Client: A histidine on a target loop sits among residues from both chains of my antibody Fv. The target is an HNH domain-containing protein from Candidatus Edwardsbacteria.

Target sequence: MFFSEQTLKKAWARAEGKCESTKVVDGRKVPCSRGLHWDKHGMLHEPEGWLARHRVQLANGIIDIAANCEVVCRECHRQATLETG

Starting design: VH: EVQLQESGPSLVKPSQTLSLTCSVTGDSITSGEWSWIRKFPGNKLEYMGYIAYNGKTDYHPSLKSRISITRDTSKNQYYLQLNSVTTEDTATYYCARLTDPYWGQGTSVTVSS VL: DIVLTQSPATLSVTPGDSVSLSCRASQSVSDYLHWYQQKSHESPRLLIKYASQLASGIPSRFSGSGSGTDFTLSINSVETEDFGMYFCQQEYSTPLTFGGGTKLEIK

Co-folded model of the target and the binder:
Amino acid sequence: MFFSEQTLKKAWARAEGKCESTKVVDGRKVPCSRGLHWDKHGMLHEPEGWLARHRVQLANGIIDIAANCEVVCRECHRQATLETG
Amino acid sequence: EVQLQESGPSLVKPSQTLSLTCSVTGDSITSGEWSWIRKFPGNKLEYMGYIAYNGKTDYHPSLKSRISITRDTSKNQYYLQLNSVTTEDTATYYCARLTDPYWGQGTSVTVSS
Amino acid sequence: DIVLTQSPATLSVTPGDSVSLSCRASQSVSDYLHWYQQKSHESPRLLIKYASQLASGIPSRFSGSGSGTDFTLSINSVETEDFGMYFCQQEYSTPLTFGGGTKLEIK
Repeated sequence: MFFSEQTLKKAWARAEGKCESTKVVDGRKVPCSRGLHWDKHGMLHEPEGWLARHRVQLANGIIDIAANCEVVCRECHRQATLETG
Repeated sequence: EVQLQESGPSLVKPSQTLSLTCSVTGDSITSGEWSWIRKFPGNKLEYMGYIAYNGKTDYHPSLKSRISITRDTSKNQYYLQLNSVTTEDTATYYCARLTDPYWGQGTSVTVSS
Repeated sequence: DIVLTQSPATLSVTPGDSVSLSCRASQSVSDYLHWYQQKSHESPRLLIKYASQLASGIPSRFSGSGSGTDFTLSINSVETEDFGMYFCQQEYSTPLTFGGGTKLEIK
């Protein structure tokens, strides 16, 4: 079970349809801000695809509020997965 | 270890529906993306489509009118249905996890009268 | 659809030779380009992910380079187990597509 649609919509509105993660450019962290498409939630094999990432992950449940829901593009998700790896 | 295994008929008649099962062990199909790929005679690979962790599907446009990919999360299995097959659908069919891929061994399907 | 064109179609070499295989995309795929090996009667095996990253368990004689539209798989000092088919595959945009393949065969 993941975030409710209500939480996703609130997080999406806060994100303004853009990736909320950071990336490294010339040794500095900058906002990614890649443009995304609402209908491509979970579609991680095309440019505007995205996922809802947990800021705090519980072992037995979910904190289902927009503050815990980060809108992330596939590239930032890929980089974070490799780093924690 | 993640393992995928295709199962289903090896012979299907034209105009019938091809139905295949992929059984997954060592990973949950509610995590990641799960795909079907086929290899035609002559070594051409075609990506058919996938089912994502949230249940959304994506299909190759040329197949979209006759393909269905579904899953049963309680059995940790996902399925291919391809309707109205012709001899041009004769191929080896693979199931595979899309990201950090593991592939099944493949199952040969012949479409013939 | 993004078309991937592989060349040459067949490459005949002697073990110990070094070779390069080409993959060209009909539009930019950034670094979302992967390389697979497929031997007779086996499933495809991931060699290189994201243009240049060596996949787990793959010998260091394999390497990949390129971005955008032009990609190269290199094999330094081909070994007898390396003969077979090689495919590139793009993951930039659906539909995901494969190249037509290069057959690496013994001379």

Consultant: That is His45. Target residues go unprefixed, H: and L: mark the heavy and light chains, and numbering is sequential along each chain, not by antibody convention. Every structure is modeled, and every verdict on binding is computed from it rather than measured.

Client: The first round is L:p.Tyr32Glu in CDR-L1. The tyrosine rests against Arg74 and hydrogen-bonds to Glu75. What happens?

Consultant: Predicted affinity decreases. In an altered pose, the glutamate forms salt bridges with Arg34 and Arg74 but lies near Glu75. Repulsion and the lost ring probably outweigh those bridges.

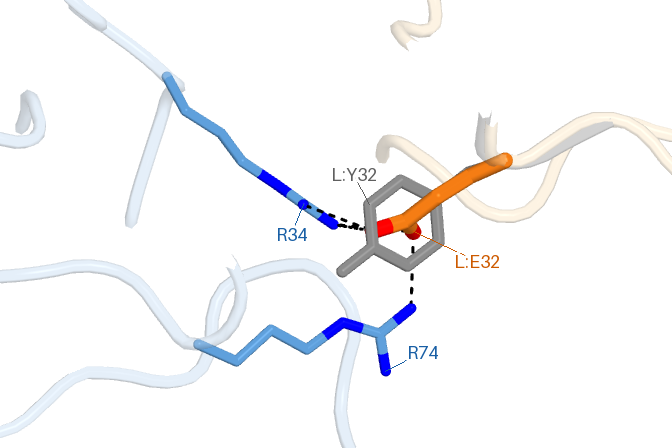
L:p.Tyr32Glu with Arg34 and Arg74, the old binder overlaid on the new pose, shows the old side chain in gray, the new in orange and target residues in blue. Dashes in these pictures mark polar contacts in a single prediction; the text counts only contacts that most of the models share.

Client: What about L:p.Leu96Lys in CDR-L3, where leucine grazes His45?

Consultant: It is far less likely to bind, by the model. No reliable pose emerges; perhaps a charge is hard to accommodate here.

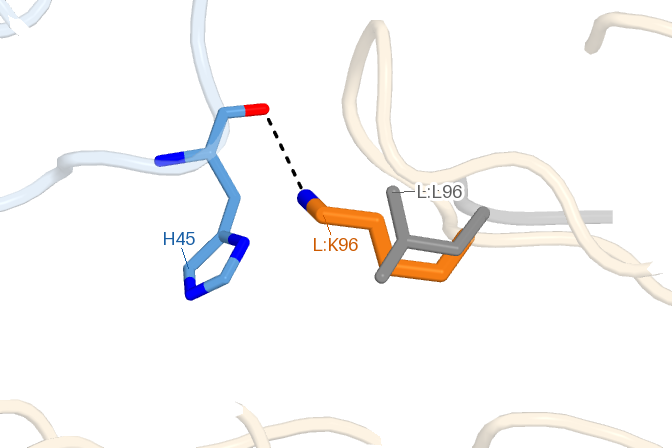
L:p.Leu96Lys beside His45.

Client: And L:p.Tyr32Phe, at the tyrosine touching Arg74 and Glu75?

Consultant: That is predicted to be strongly deleterious, leaving the pose uncertain. Only the hydroxyl is removed, which suggests its bond to Glu75 matters.

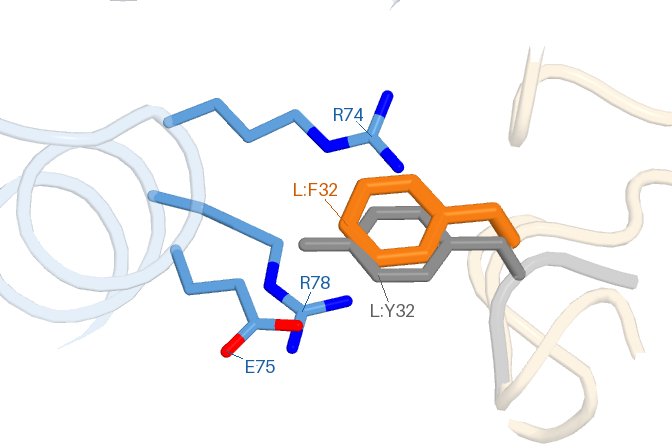
L:p.Tyr32Phe with Arg74, Glu75 and Arg78.

Client: H:p.Thr57Ile changes a CDR-H2 threonine that just brushes Met43. How does it fare?

Consultant: It is superior by the score and replaces the start as the incumbent. Isoleucine also only brushes Met43, and H:Tyr50 loses its packing there, so the contacts don't explain the gain.

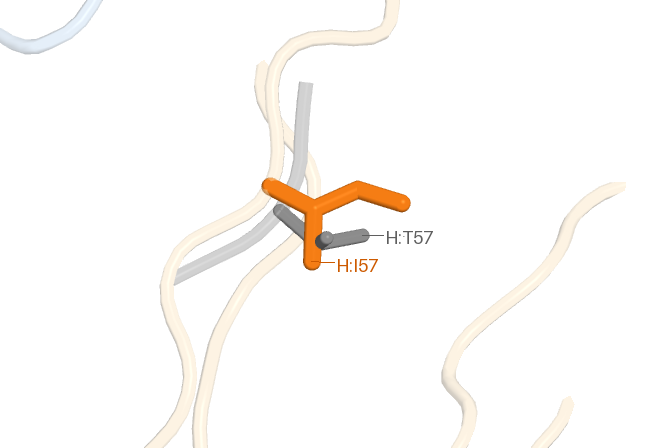
H:p.Thr57Ile, with no target residue near enough to draw.

Client: This round combines H:p.Thr99Asp in CDR-H3 with L:p.Glu91Leu and L:p.Ser93Ala in CDR-L3. The glutamate lies against His45 and hydrogen-bonds to it, while its backbone bonds to Arg74. The threonine skims His45, and the serine skims His45, Glu46 and Pro47.

Consultant: Together they are predicted to impair binding. L:Leu91 keeps the packing without the bonds, H:Asp99 has no stable contact, L:Ala93 stays peripheral, and L:Thr94 settles against Glu46. No single swap can be blamed.

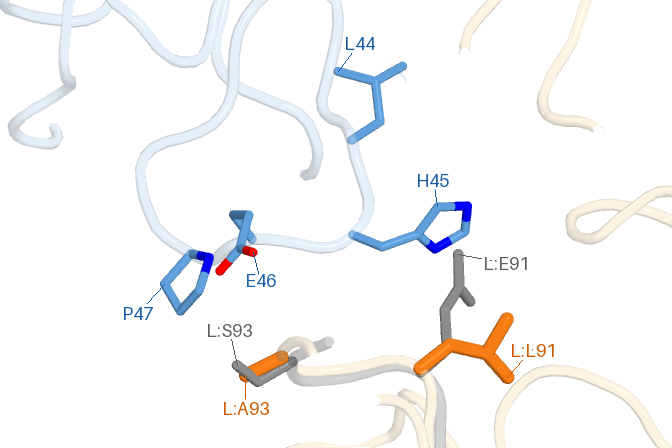
L:p.Glu91Leu and L:p.Ser93Ala with Leu44, His45, Glu46 and Pro47.

Client: What of L:p.Tyr92Arg? This CDR-L3 tyrosine leans on Pro47 and bonds to Arg74 through its backbone.

Consultant: Predicted affinity decreases sharply. Those contacts survive, and H:Tyr53 gains a bond to His41, but the new positive charge sits near Arg74 and probably repels it.

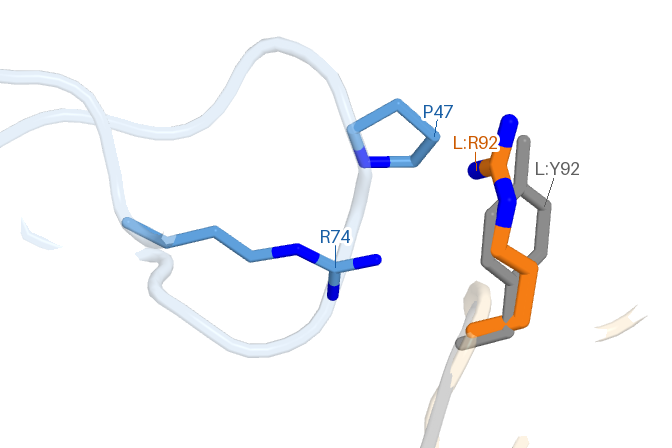
L:p.Tyr92Arg with Pro47 and Arg74.

Client: In CDR-H2, H:p.Lys56Gly replaces a lysine hydrogen-bonded to the backbone of Asp39 and His41.

Consultant: The variant is far inferior by the score. Glycine merely grazes Met43. Added packing, H:Tyr50 on Met43 and L:Thr94 on Glu46, apparently cannot replace the lysine's bonds.

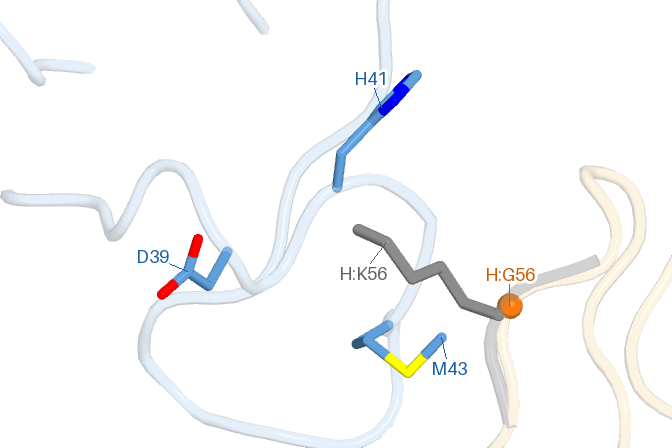
H:p.Lys56Gly with Asp39, His41 and Met43.

Client: And H:p.Lys56His, at that same link to Asp39 and His41?

Consultant: It is predicted to impair binding severely. Histidine lies against Met43, H:Tyr53 reaches Leu51, and L:Ser93 and L:Thr94 bond to Glu46. Yet the lysine's bonds are again missing, suggesting that this stretch of backbone needs a long, flexible donor.

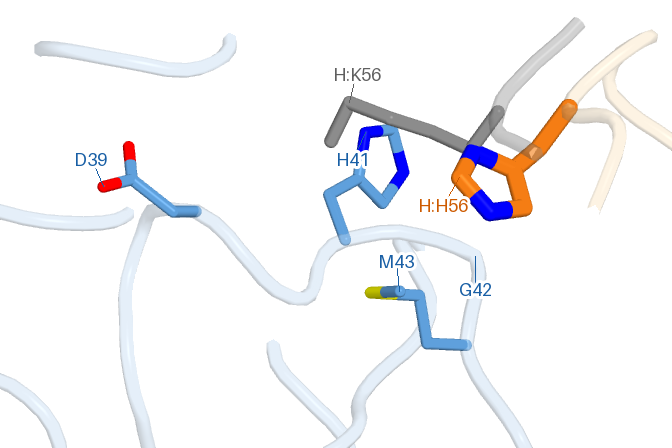
H:p.Lys56His with Asp39, His41, Gly42 and Met43.

Client: How about L:p.Tyr50Leu in CDR-L2, where the ring lies against Arg78?

Consultant: By the model, binding becomes much less likely. Leucine still meets Arg78, but H:Lys56 loses its bond to His41. An aromatic face may suit arginine's flat, charged group better.

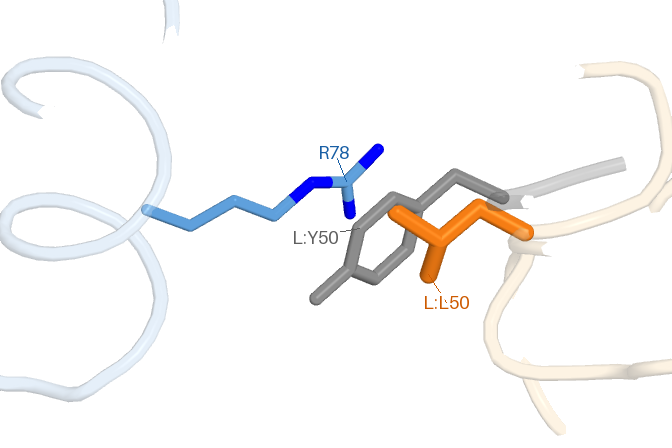
L:p.Tyr50Leu beside Arg78.

Client: L:p.Glu91Gly removes the side chain that touches and hydrogen-bonds to His45. What follows?

Consultant: The swap is predicted to be about neutral, so the incumbent stays. Glycine loses the His45 contacts but retains the backbone bond to Arg74. The glutamate side chain seems to contribute little overall, perhaps because shedding its water offsets its bonding.

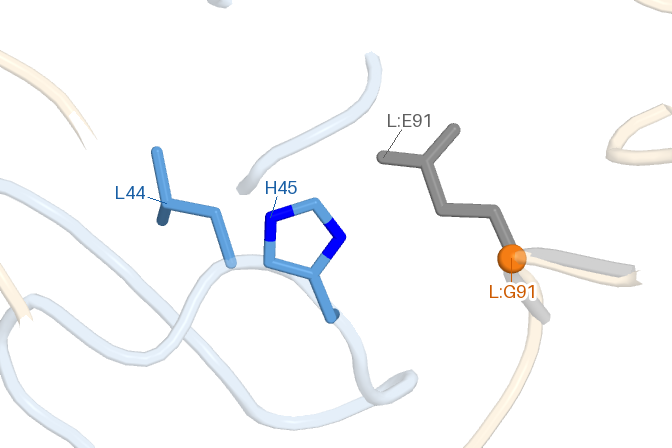
L:p.Glu91Gly with Leu44 and His45.

Client: Now L:p.Gln53Lys, L:p.Glu91Arg and L:p.Ser93Thr come together. The CDR-L2 glutamine skims Arg78 and Leu82, the glutamate bonds to His45 and Arg74, and the serine brushes His45 through Pro47.

Consultant: Predicted affinity increases, and all three join H:Ile57 in the incumbent. Their own contacts are faint: L:Lys53 with Leu82, L:Arg91 with His45 and Arg74, and L:Thr93 as before. However, L:Tyr32 gains a bond to Arg74, H:Tyr50 returns to Met43, and L:Thr94 presses against Glu46. The benefit may be indirect, and belongs to the set.

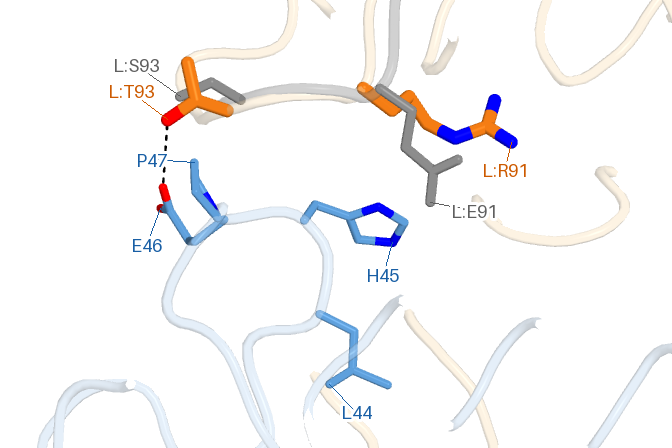
L:p.Glu91Arg and L:p.Ser93Thr with Leu44, His45, Glu46 and Pro47.

Client: What about the reversions H:p.Ile57Thr, L:p.Arg91Glu and L:p.Thr93Ser? The outgoing residues lightly touch, respectively, Met43, His45 with Arg74, and His45 through Pro47.

Consultant: The combination is greatly inferior by the score. L:Glu91 recovers its bonds, L:Ser93 stays marginal, and H:Thr57 has no lasting contact. Meanwhile L:Tyr32 loses its bond to Arg74, and L:Thr94 its backbone bond to His45, which may explain the drop. L:Lys53 alone evidently cannot sustain the gains.

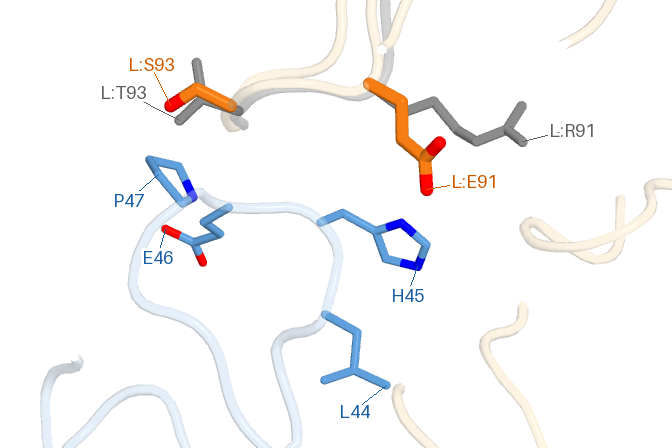
L:p.Arg91Glu and L:p.Thr93Ser with Leu44, His45, Glu46 and Pro47.

Client: Consider H:p.Thr99Pro, L:p.Tyr32Gly and L:p.Thr94Ala. H:Thr99 grazes His45, L:Tyr32 bonds to Arg74 and Glu75, and L:Thr94 in CDR-L3 bonds to Glu46 and the His45 backbone.

Consultant: These are predicted to be highly deleterious, with no trustworthy pose. Losing the tyrosine is a plausible cause, though it isn't isolated here.

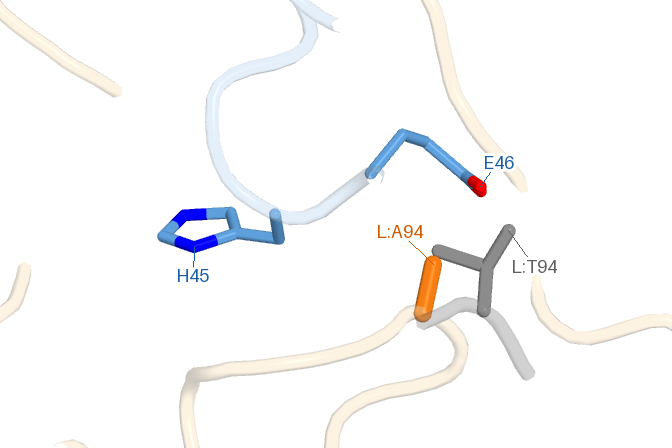
L:p.Thr94Ala with His45 and Glu46.

Client: And H:p.Thr99Ser, L:p.Tyr32Asp and L:p.Tyr92Asn? The threonine skims His45, both tyrosines engage Arg74, and they also meet Glu75 and Pro47, respectively.

Consultant: Predicted affinity decreases steeply, and the antibody cannot be placed reliably. Removing both rings may leave Arg74 unsupported.

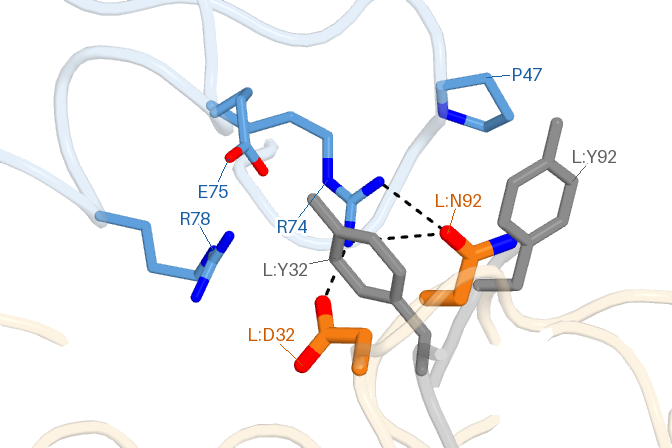
L:p.Tyr92Asn and L:p.Tyr32Asp with Pro47, Arg74, Glu75 and Arg78.

Client: H:p.Asn54Asp alters a CDR-H2 asparagine bonded to the His41 backbone. What is the verdict?

Consultant: It is much less likely to bind, by the model, and has no dependable pose. Aspartate is similar in shape but lacks the amide donor, so it probably presents a negative charge to a backbone carbonyl.

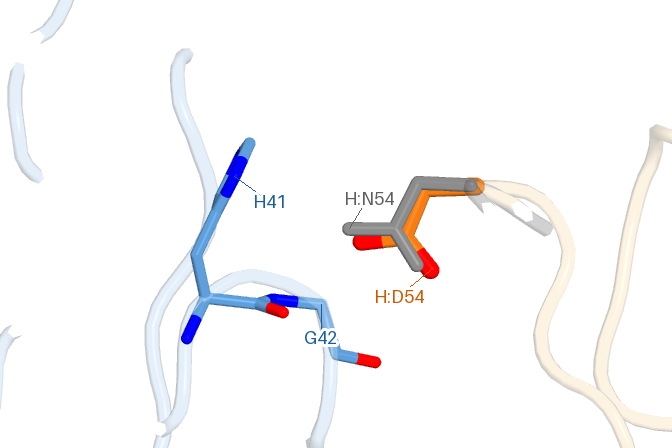
H:p.Asn54Asp, overlaid on the earlier design's pose, with His41 and Gly42.

Client: This round has H:p.Tyr53Gly, H:p.Asp58Tyr and L:p.Tyr32Asp. In CDR-H2, the tyrosine covers Phe2 and Gly42, and the aspartate sits near the like-charged Glu46. L:Tyr32 holds Arg74 and Glu75.

Consultant: The set is predicted to impair binding greatly, and the pose is unresolved. Any relief of repulsion at Glu46 is presumably outweighed by the lost tyrosine contacts.

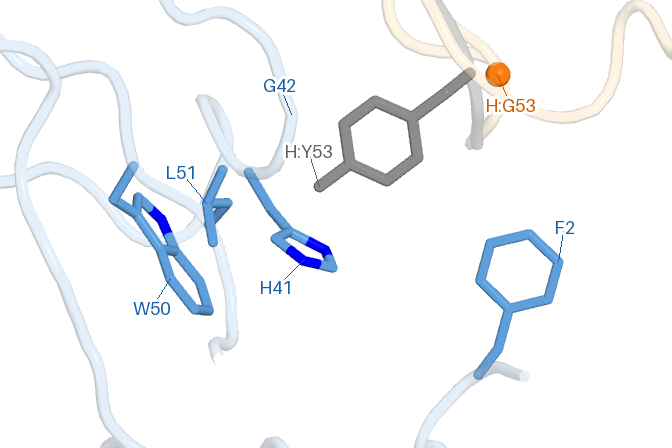
H:p.Tyr53Gly with Phe2, His41, Gly42, Trp50 and Leu51.

Client: What does H:p.Ala52Asn do? This CDR-H2 alanine hardly reaches Gly42 and Met43.

Consultant: It is inferior by the score, despite a new bond to the Gly42 backbone. Crowding or burial of the amide may cost more than the bond returns.

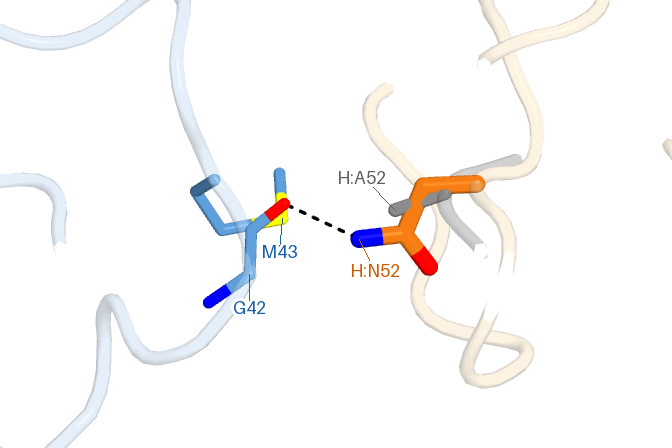
H:p.Ala52Asn with Gly42 and Met43.

Client: And H:p.Lys56Arg, L:p.Tyr92Phe and L:p.Thr94Ile? The lysine contacts Asp39, His41 and Met43, the tyrosine Pro47 and Arg74, and the threonine His45 and Glu46.

Consultant: A large decrease in affinity is predicted, with no convincing pose. Arginine may fit the lysine's place poorly, and isoleucine has no hydroxyl for Glu46, but the effects cannot be separated.

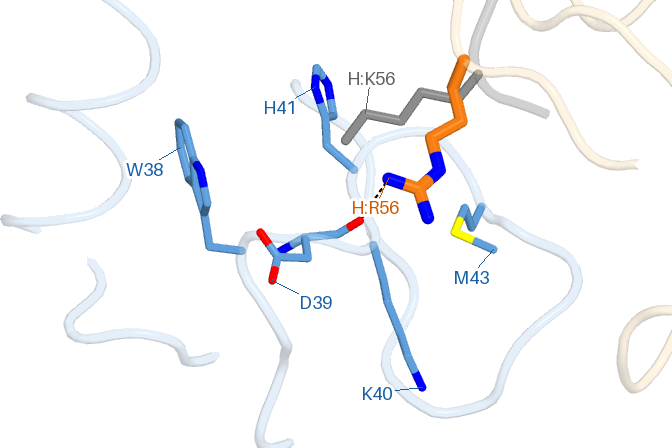
H:p.Lys56Arg with Trp38, Asp39, Lys40, His41 and Met43.

Client: Which design is best overall?

Consultant: The incumbent carrying H:p.Thr57Ile, L:p.Gln53Lys, L:p.Glu91Arg and L:p.Ser93Thr. It is superior to the start by the score, and its interface is confidently predicted.

Final design: VH: EVQLQESGPSLVKPSQTLSLTCSVTGDSITSGEWSWIRKFPGNKLEYMGYIAYNGKIDYHPSLKSRISITRDTSKNQYYLQLNSVTTEDTATYYCARLTDPYWGQGTSVTVSS VL: DIVLTQSPATLSVTPGDSVSLSCRASQSVSDYLHWYQQKSHESPRLLIKYASKLASGIPSRFSGSGSGTDFTLSINSVETEDFGMYFCQQRYTTPLTFGGGTKLEIK

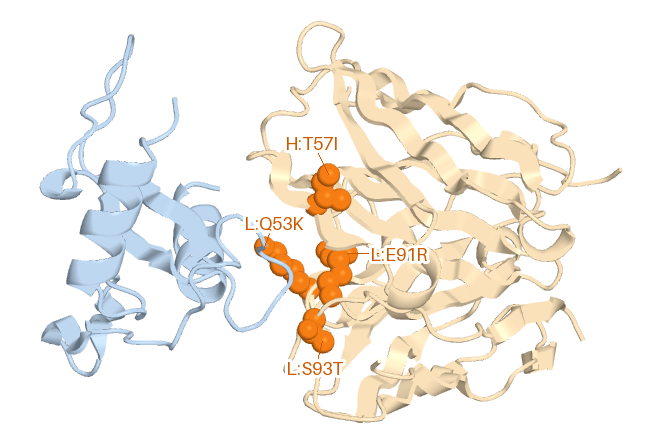
The final complex, with the target pale blue, the binder pale orange and side chains that differ from the start as orange spheres.

Client: So what does this target want from a binder?

Consultant: The predictions favor hydrogen-bond donors facing the backbone of Asp39 and His41, supplied by H:Asn54 and H:Lys56, with a small residue at H:52. Along the helix bearing Arg74, Glu75 and Arg78, they favor tyrosines at L:32, L:50 and L:92, including the hydroxyl at L:32.

In the model, H:Glu33, H:Tyr50 and H:Leu98 surround His45, H:Tyr53 covers Phe2, L:Thr94 bonds to Glu46, and L:Asp31 pairs with Arg78, though none is tested alone. Among the light contacts, the predictions favor H:Ile57 and, as a group, L:Lys53, L:Arg91 and L:Thr93.

They disfavor acids at H:54 and L:32, and positive charges at L:92 and L:96. They also caution against judging a swap by its new bonds, since a design can gain bonds and still lose predicted affinity.